The surface that the binder covered on its target, a cysteine hydrolase from a Chloroflexota bacterium, was assembled from both ends of the target chain. Several helices, a short strand and the adjoining loops presented a mixture of aliphatic side chains and charged groups, many of them acidic. The binder was a helical miniprotein of 86 residues. All structures and all effects on binding described here came from computational prediction, and none was measured.

Target sequence: MKETKRAQVLDTLEEIADPRHTALLVIDIQNDNASPRGMLASKGRDISWVRKTLPNIKTVLEEARRLGVLVIFMRMTRSKDGSHDSGPLLRLQEMSAHGRGLAEYEIEGTWGNEVLDELEPRPSERQVIKYRSSAFIGTTLDIILRSKAIRSAVAVGLVTEGCVESTVRHLIEHGYYTVVLSDCVSSSSQDMHDAALLKMSARCDVMPSEALLKVWRPARVAHQGGVR

Starting binder sequence: MTVEEMVNSPNPSSLLIGKLGEVRHFLGEAVNFAEVLEKNLEKIKKVVALHLANQLEIAARRKGHKKLLKAAKRLKKAAEKYFASQ

The two are predicted to dock like this:
Amino acid sequence: MKETKRAQVLDTLEEIADPRHTALLVIDIQNDNASPRGMLASKGRDISWVRKTLPNIKTVLEEARRLGVLVIFMRMTRSKDGSHDSGPLLRLQEMSAHGRGLAEYEIEGTWGNEVLDELEPRPSERQVIKYRSSAFIGTTLDIILRSKAIRSAVAVGLVTEGCVESTVRHLIEHGYYTVVLSDCVSSSSQDMHDAALLKMSARCDVMPSEALLKVWRPARVAHQGGVR
Amino acid sequence: MTVEEMVNSPNPSSLLIGKLGEVRHFLGEAVNFAEVLEKNLEKIKKVVALHLANQLEIAARRKGHKKLLKAAKRLKKAAEKYFASQ
């Protein structure tokens, strides 16, 4: 190895996604957006786009739990009194022909704001409340990741071109190796989903969940999963 | 899903973008990935084909993978020629 002032680089997927320094970030999979009983479905909106990813997300989550990978759920949240509102975000939603138009969507303290019931979040698994697209803005996410000596993040969730992409860009800028699971992220817009994946694939790893699982399943031979 | 199955899917560009990280890490399939892309350019969006060709070339140079480097350069030339004619 050449002595240099450049950082040492993780190069293989085995090194990058090593369970001992990897976190699984489940971004905004919540009852209101992904449950058949949630706000989107109750208003007649199609939710098949997120529902299609749930089997893949569940499989990845099960393996992360088995290996002792740090699991963190993000919850996009609207305060009851509007105290966390973003004028720029609200303006853009109103200018969109298909803006949400939902007053009671993901309101703090409601079932709709909770992590999707089907993911069965555990009491030991941290949940990060966020009020912006990026999970880093105004949250403790970076503190959690640093305190747990995390070097890498695996991103799943919704929506690909929104909260996922914003969080991924910040992960990269904060110096985390980042893996996006292409069959575990989704959007109601296929074109926006594809554009976001294209852009992210220039800056981090974008791969199907099965590619990650090829690395994680053998890792159980050396993992410390019982120590948590 | 094989790369051949991906190019014959309803959304080939989407599946192929989603595969890039895998083939960059598991280079044994990367030559076939490049070759299947080259043979199926009419099924792939221009921006996707050119991006994948560039990323495969970068990966080949980093790893010193001569076969992949040749395949990626061929794909890039073929994509440039094909899309210039559209």

In the starting model, the binder's second helix lay across the target strand that bears Asp205, Val206 and Met207. To one side lay target Leu197 and Leu198, and to the other Leu13, Ala211 and Lys214. The binder's fourth helix added contacts with Leu198, Ser201, Ala202 and Asp11 of the target. Each mutant was made from, and compared with, the best design available at that point, here called the template.

Within the binder, the His25Tyr mutation greatly increased the predicted affinity for the target. The histidine, in the second helix, had packed against target Thr12, Leu13 and Asp205, and had hydrogen-bonded to Asp205 and the backbone of Leu13. Tyrosine gave up the backbone bond but kept the rest, and reached farther to Ile16 and Met207. The longer aromatic side chain probably covered this hydrophobic patch more fully while still satisfying the aspartate. Elsewhere, binder Asn11, Ser13 and Ile17 gained packing against target Gln190, Asp194 and Val206, respectively, while binder Ser14 and Gly18 lost hydrogen bonds. This mutant became the template.

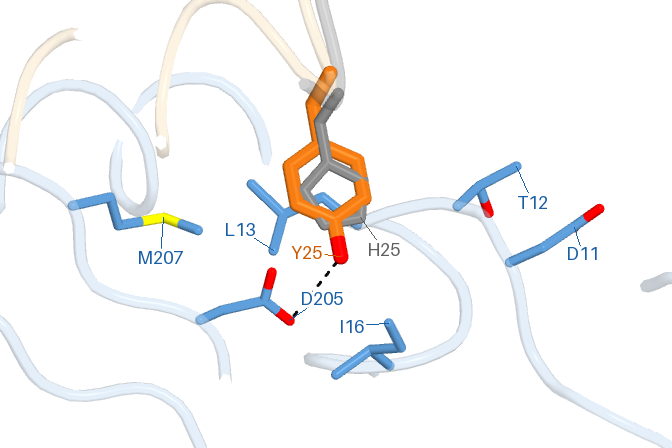
Binder His25Tyr is shown among target Thr12, Leu13, Ile16, Asp205 and Met207, with the old side chain in gray, the new one in orange and target residues in blue. Here and below, any dashes link polar atoms that lie close in one sampled model; the discussion ignores those that don't recur across predictions.

Against the template, Asn11Asp was predicted to lose heavily on binding. The asparagine, in the binder loop leading into the second helix, had rested against target Gln190. Aspartate kept that contact and even added a hydrogen bond to it, but also brought a negative charge close to target Asp194. Since the two side chains are nearly the same shape, charge repulsion was the likeliest cause, and the asparagine was retained.

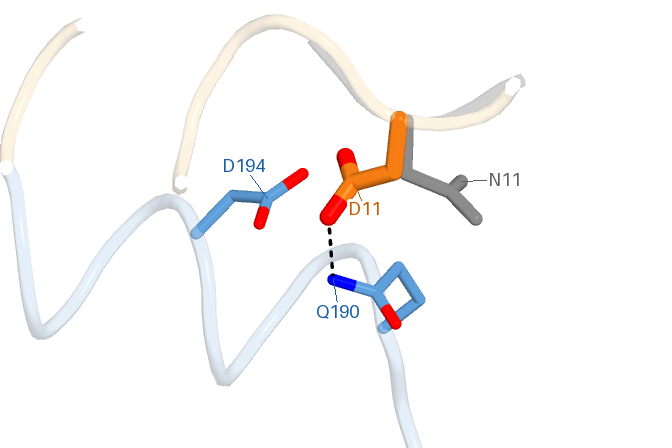
Binder Asn11Asp is shown beside target Gln190 and Asp194.

With Gly18Tyr introduced, the computed affinity of the binder for the target fell steeply. This glycine in the second helix had only grazed target Ser182, Val206, Met207 and Pro208. Tyrosine packed against Ser182, His193, Asp194 and Leu197, and the residue formed hydrogen bonds with Ser182, Gln190 and Asp194. However, the packing that binder Asn11, Ser13 and Ile17 had gained in the template disappeared. The ring apparently found room only by disturbing the seating of the helix, so the glycine stayed.

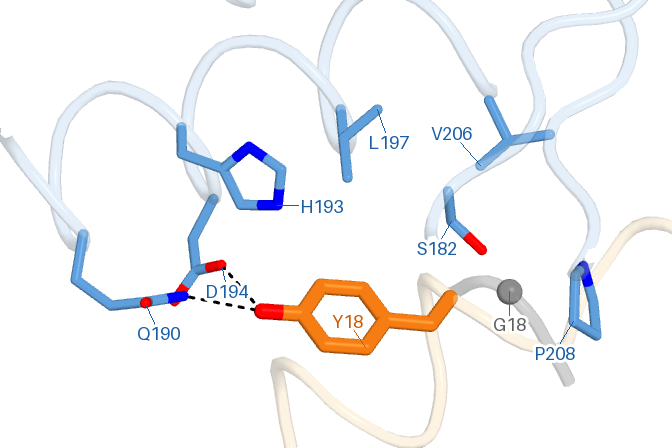
Binder Gly18Tyr is shown with target Ser182, Gln190, His193, Asp194, Leu197, Val206 and Pro208.

The verdict on Ile17Lys was much poorer predicted binding. The isoleucine, also in the second helix, had nestled against target Leu197, Leu198 and Val206. The lysine mutant could not be placed reliably on the target, so its contacts were unknown. A charged amino group is costly to bury among aliphatic side chains, which plausibly accounted for the loss. The template was unchanged.

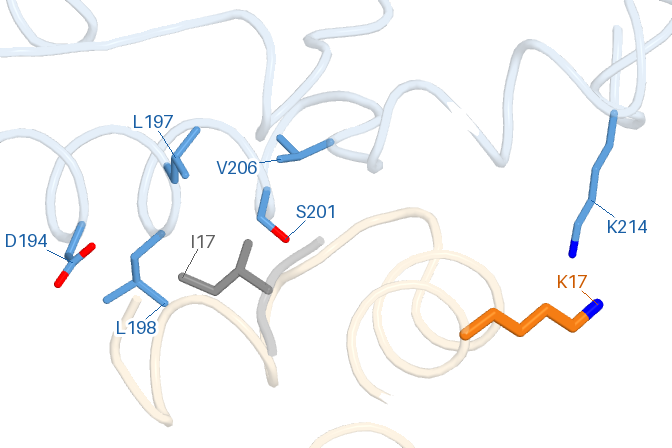
Binder Ile17Lys, laid onto the template's pose, is shown near target Leu197, Leu198 and Val206.

For the binder in complex with the target, Glu35Lys was an essentially neutral mutation in the prediction. Neither residue at this position in the third helix made a lasting contact with the target, although binder Phe26 picked up packing against target Val215. Reversing a charge away from the interface seemed to matter little, and the mutation was not carried forward.

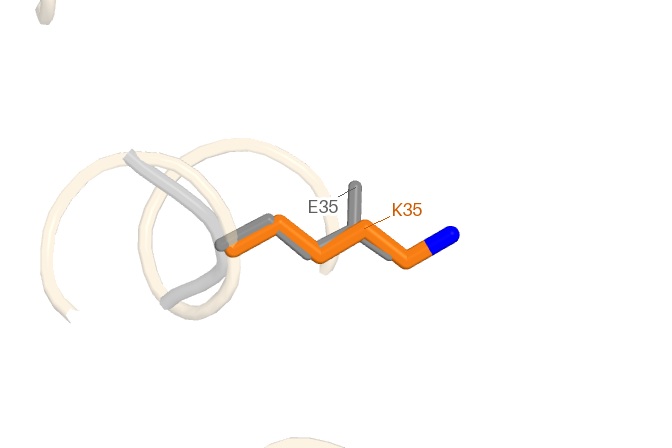
Binder Glu35Lys is shown, with no target residue near enough to be drawn.

For the Phe26Asn mutant, the modelled strength of binding shrank drastically. The phenylalanine, in the loop just after the second helix, had packed against target Leu13, Ala211 and Lys214, whereas asparagine held no stable contact. A small polar amide presumably could not replace a broad ring against these side chains, among which even lysine offers a stretch of hydrocarbon. Phenylalanine was kept.

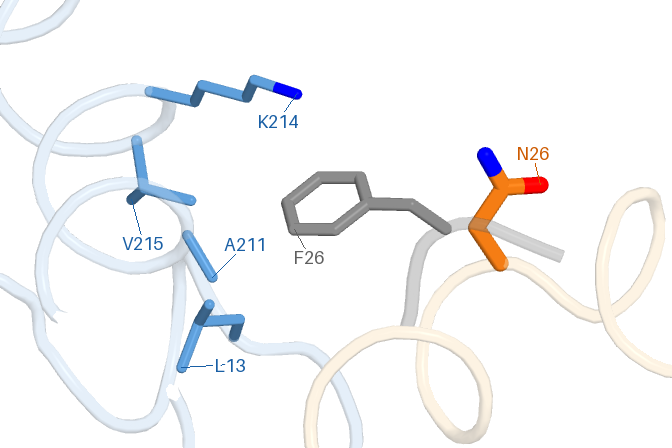
Binder Phe26Asn is shown with target Leu13, Ala211, Lys214 and Val215.

The Arg24Lys mutation in the binder's second helix raised the predicted affinity for the target. Arginine and lysine each formed a salt bridge with target Asp205, so the local contacts did not explain the difference. The only new interaction was a hydrogen bond from binder Lys63 to the backbone of target Asp11, perhaps reflecting a small adjustment of the whole complex. The mutant, carrying Lys24 and Tyr25, became the template.

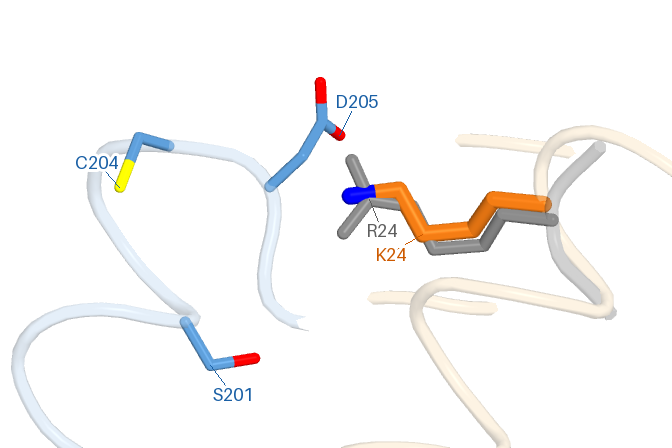
Binder Arg24Lys is shown near target Ser201, Cys204 and Asp205.

Set against this template, Glu22Tyr came out ahead on predicted binding. The glutamate, in the second helix, had packed on target Ala211 and formed a salt bridge with Lys214. Tyrosine exchanged the salt bridge for a hydrogen bond to the same lysine, and laid its ring against Glu210, Ala211 and Lys214. The broader packing probably outweighed the lost ion pair, and removing a negative charge from the vicinity of Glu210 may also have helped. Tyr22 joined Lys24 and Tyr25 in the template.

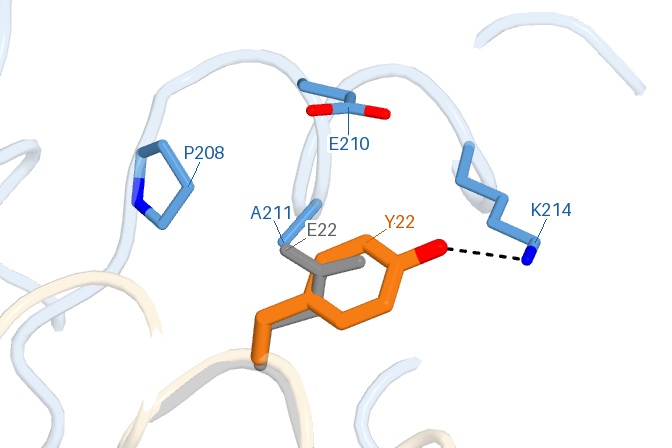
Binder Glu22Tyr is shown with target Pro208, Glu210, Ala211 and Lys214.

Once Tyr25Trp was introduced, the binder's expected affinity declined. Tryptophan preserved the packing on target Thr12, Leu13, Ile16 and Asp205 and the hydrogen bond to Asp205, but touched Asp11 in place of Met207. Binder Ile17 also lost its contact with target Val206, and binder Lys63 its bond to the Asp11 backbone. Fit evidently counted for more than ring size, since tyrosine was the only residue tried here that reached Met207. It remained in the template.

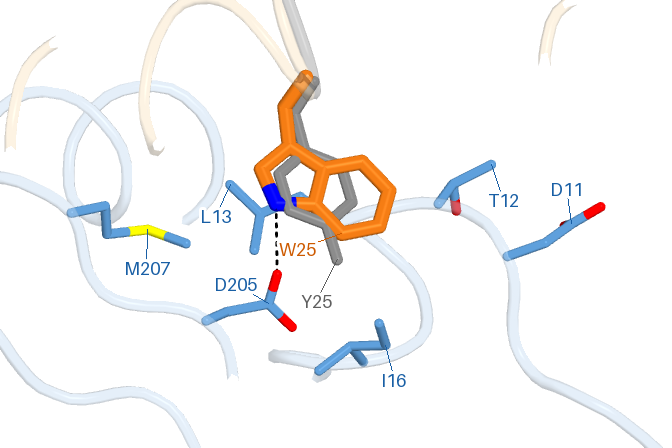
Binder Tyr25Trp is shown with target Asp11, Thr12, Leu13, Ile16, Asp205 and Met207.

The net result of Lys45His was little or no change in predicted binding. This binder loop lysine had formed a salt bridge with target Asp191 in the starting model, but only brushed it in the template. Histidine made no persistent contact. There was apparently little left to lose at this position, and the mutation was not adopted.

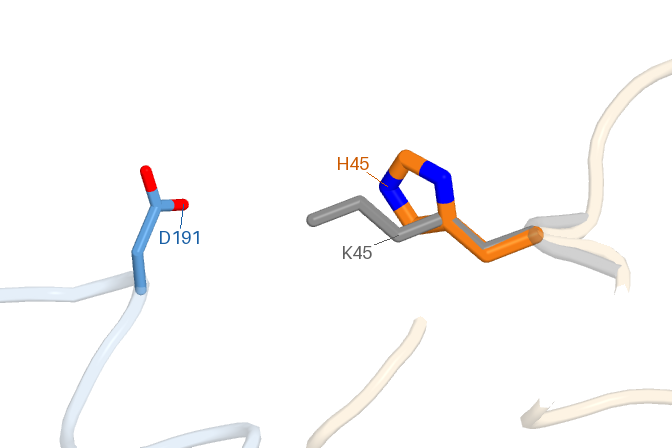
Binder Lys45His is shown near target Asp191.

In the modelled complex, Val47Phe was an affinity-reducing mutation. The valine, in the binder's fourth helix, had packed against target Leu198, which the phenylalanine scarcely reached despite its greater size. The compact, branched side chain seemed better shaped to meet this leucine, and it was retained.

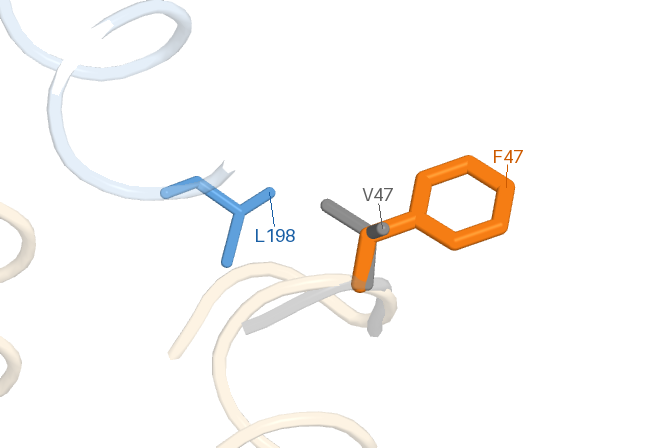
Binder Val47Phe is shown beside target Leu198.

For the Gly21Arg mutant, the computed strength of binding dropped sharply. The glycine lay where the second helix crossed the target strand, in light contact with Val206 and Met207. With arginine there, no dependable arrangement of the complex emerged. The likely reason was that the backbones approached too closely to admit a long, charged side chain, even with target Asp205 nearby. The template kept its glycine.

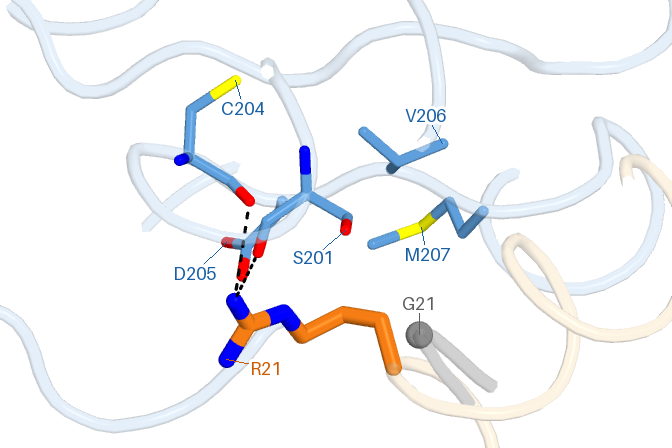
Binder Gly21Arg is shown with target Ser201, Cys204, Asp205, Val206 and Met207.

Within the binder's second helix, the Lys19Leu mutation decreased the predicted affinity. Both side chains made only glancing contact with target Pro208, so the position itself offered no clear explanation. Elsewhere, binder Tyr22 lost its packing on target Glu210 and Lys214, and binder His51 its packing on Ser201, which suggested an indirect effect on the fit. The lysine stayed.

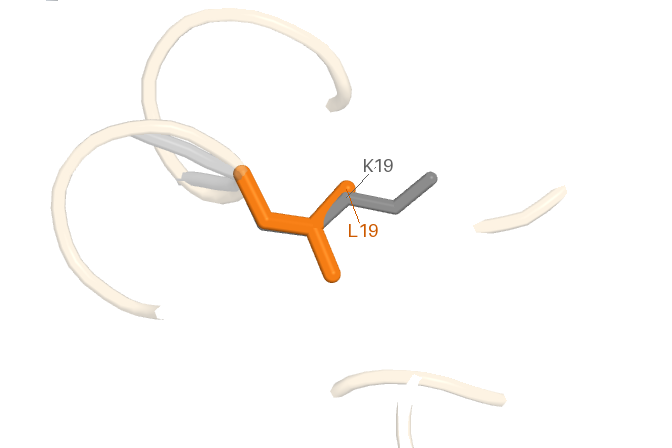
Binder Lys19Leu is shown, with no target residue close enough to appear.

Compared with the template, Pro12Ser roughly tied on predicted binding. Neither residue, at the start of the second helix, engaged the target consistently. Binder Asn11 slipped off target Gln190, and binder Arg62 came near the similarly charged target Lys2, without an evident net effect. The mutation was set aside.

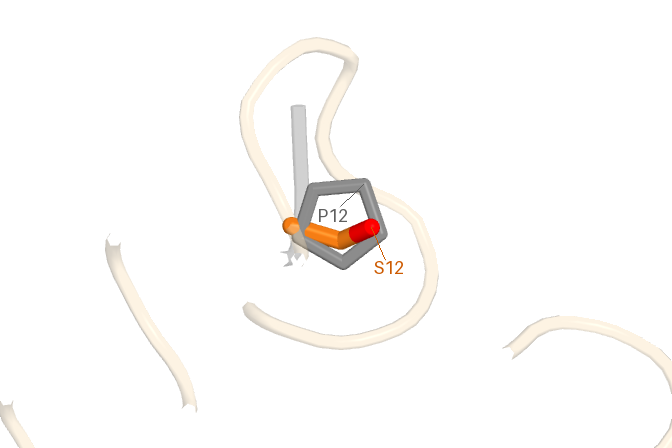
Binder Pro12Ser is shown, with no target residue within drawing range.

With Gly18Trp in place, the modelled affinity fell far below that of the template. Where glycine had lightly touched target Ser182, Val206, Met207 and Pro208, tryptophan packed on Pro208 alone. Binder Asn11, Ser13 and Tyr22 lost their packing on target Gln190, Asp194 and Glu210, respectively. Tyrosine and tryptophan thus made different contacts at this position but both displaced neighboring interactions, as would be expected if bulk hindered the close approach of the helix. Glycine was again retained.

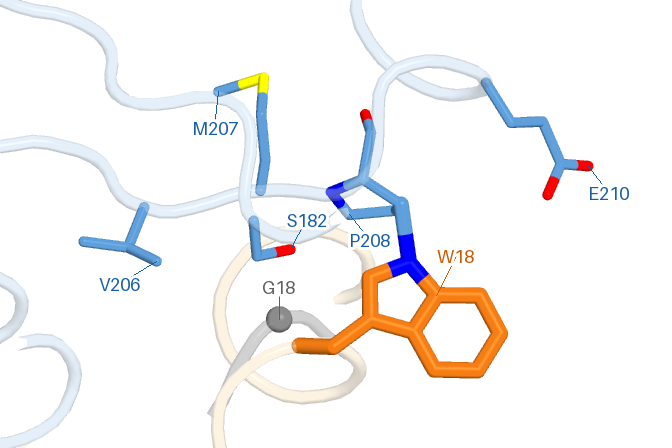
Binder Gly18Trp is shown with target Ser182, Val206, Met207, Pro208 and Glu210.

The best design overall combined His25Tyr, Arg24Lys and Glu22Tyr. It was predicted to bind far better than the starting binder, and its interface was modelled with confidence.

Final binder sequence: MTVEEMVNSPNPSSLLIGKLGYVKYFLGEAVNFAEVLEKNLEKIKKVVALHLANQLEIAARRKGHKKLLKAAKRLKKAAEKYFASQ

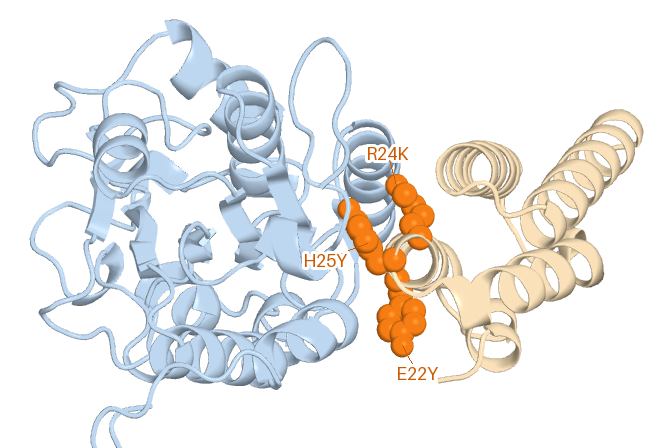
The whole final complex is shown with the target in pale blue, the binder in pale orange and the side chains that differ from the start as orange spheres.

Taken together, the predictions favored a binder whose second helix lay close to the target strand, with well-fitted hydrophobic side chains on either side. Binder position 25 was best served by tyrosine, which spanned target Leu13, Ile16 and Met207 while hydrogen-bonding to Asp205. Tyr22 and Phe26 supplied aromatic cover for target Ala211 and Lys214. Aliphatic Ile17 and compact Val47 suited the patch around target Leu198, beside which binder His51 hydrogen-bonded to Ser201. Lysine was preferred to arginine at binder position 24, although the reason was unclear and its salt bridge was not among the steady contacts of the final model.

The predictions argued against bulky replacements for binder Gly18 and Gly21, a charge at position 17, a small polar residue at 26, larger rings at 25 and 47, leucine at 19, and an acidic residue at 11, next to target Asp194. The mutations tried at binder positions 12, 35 and 45 made little difference. Added contacts were favored chiefly when they came without unseating the rest of the interface.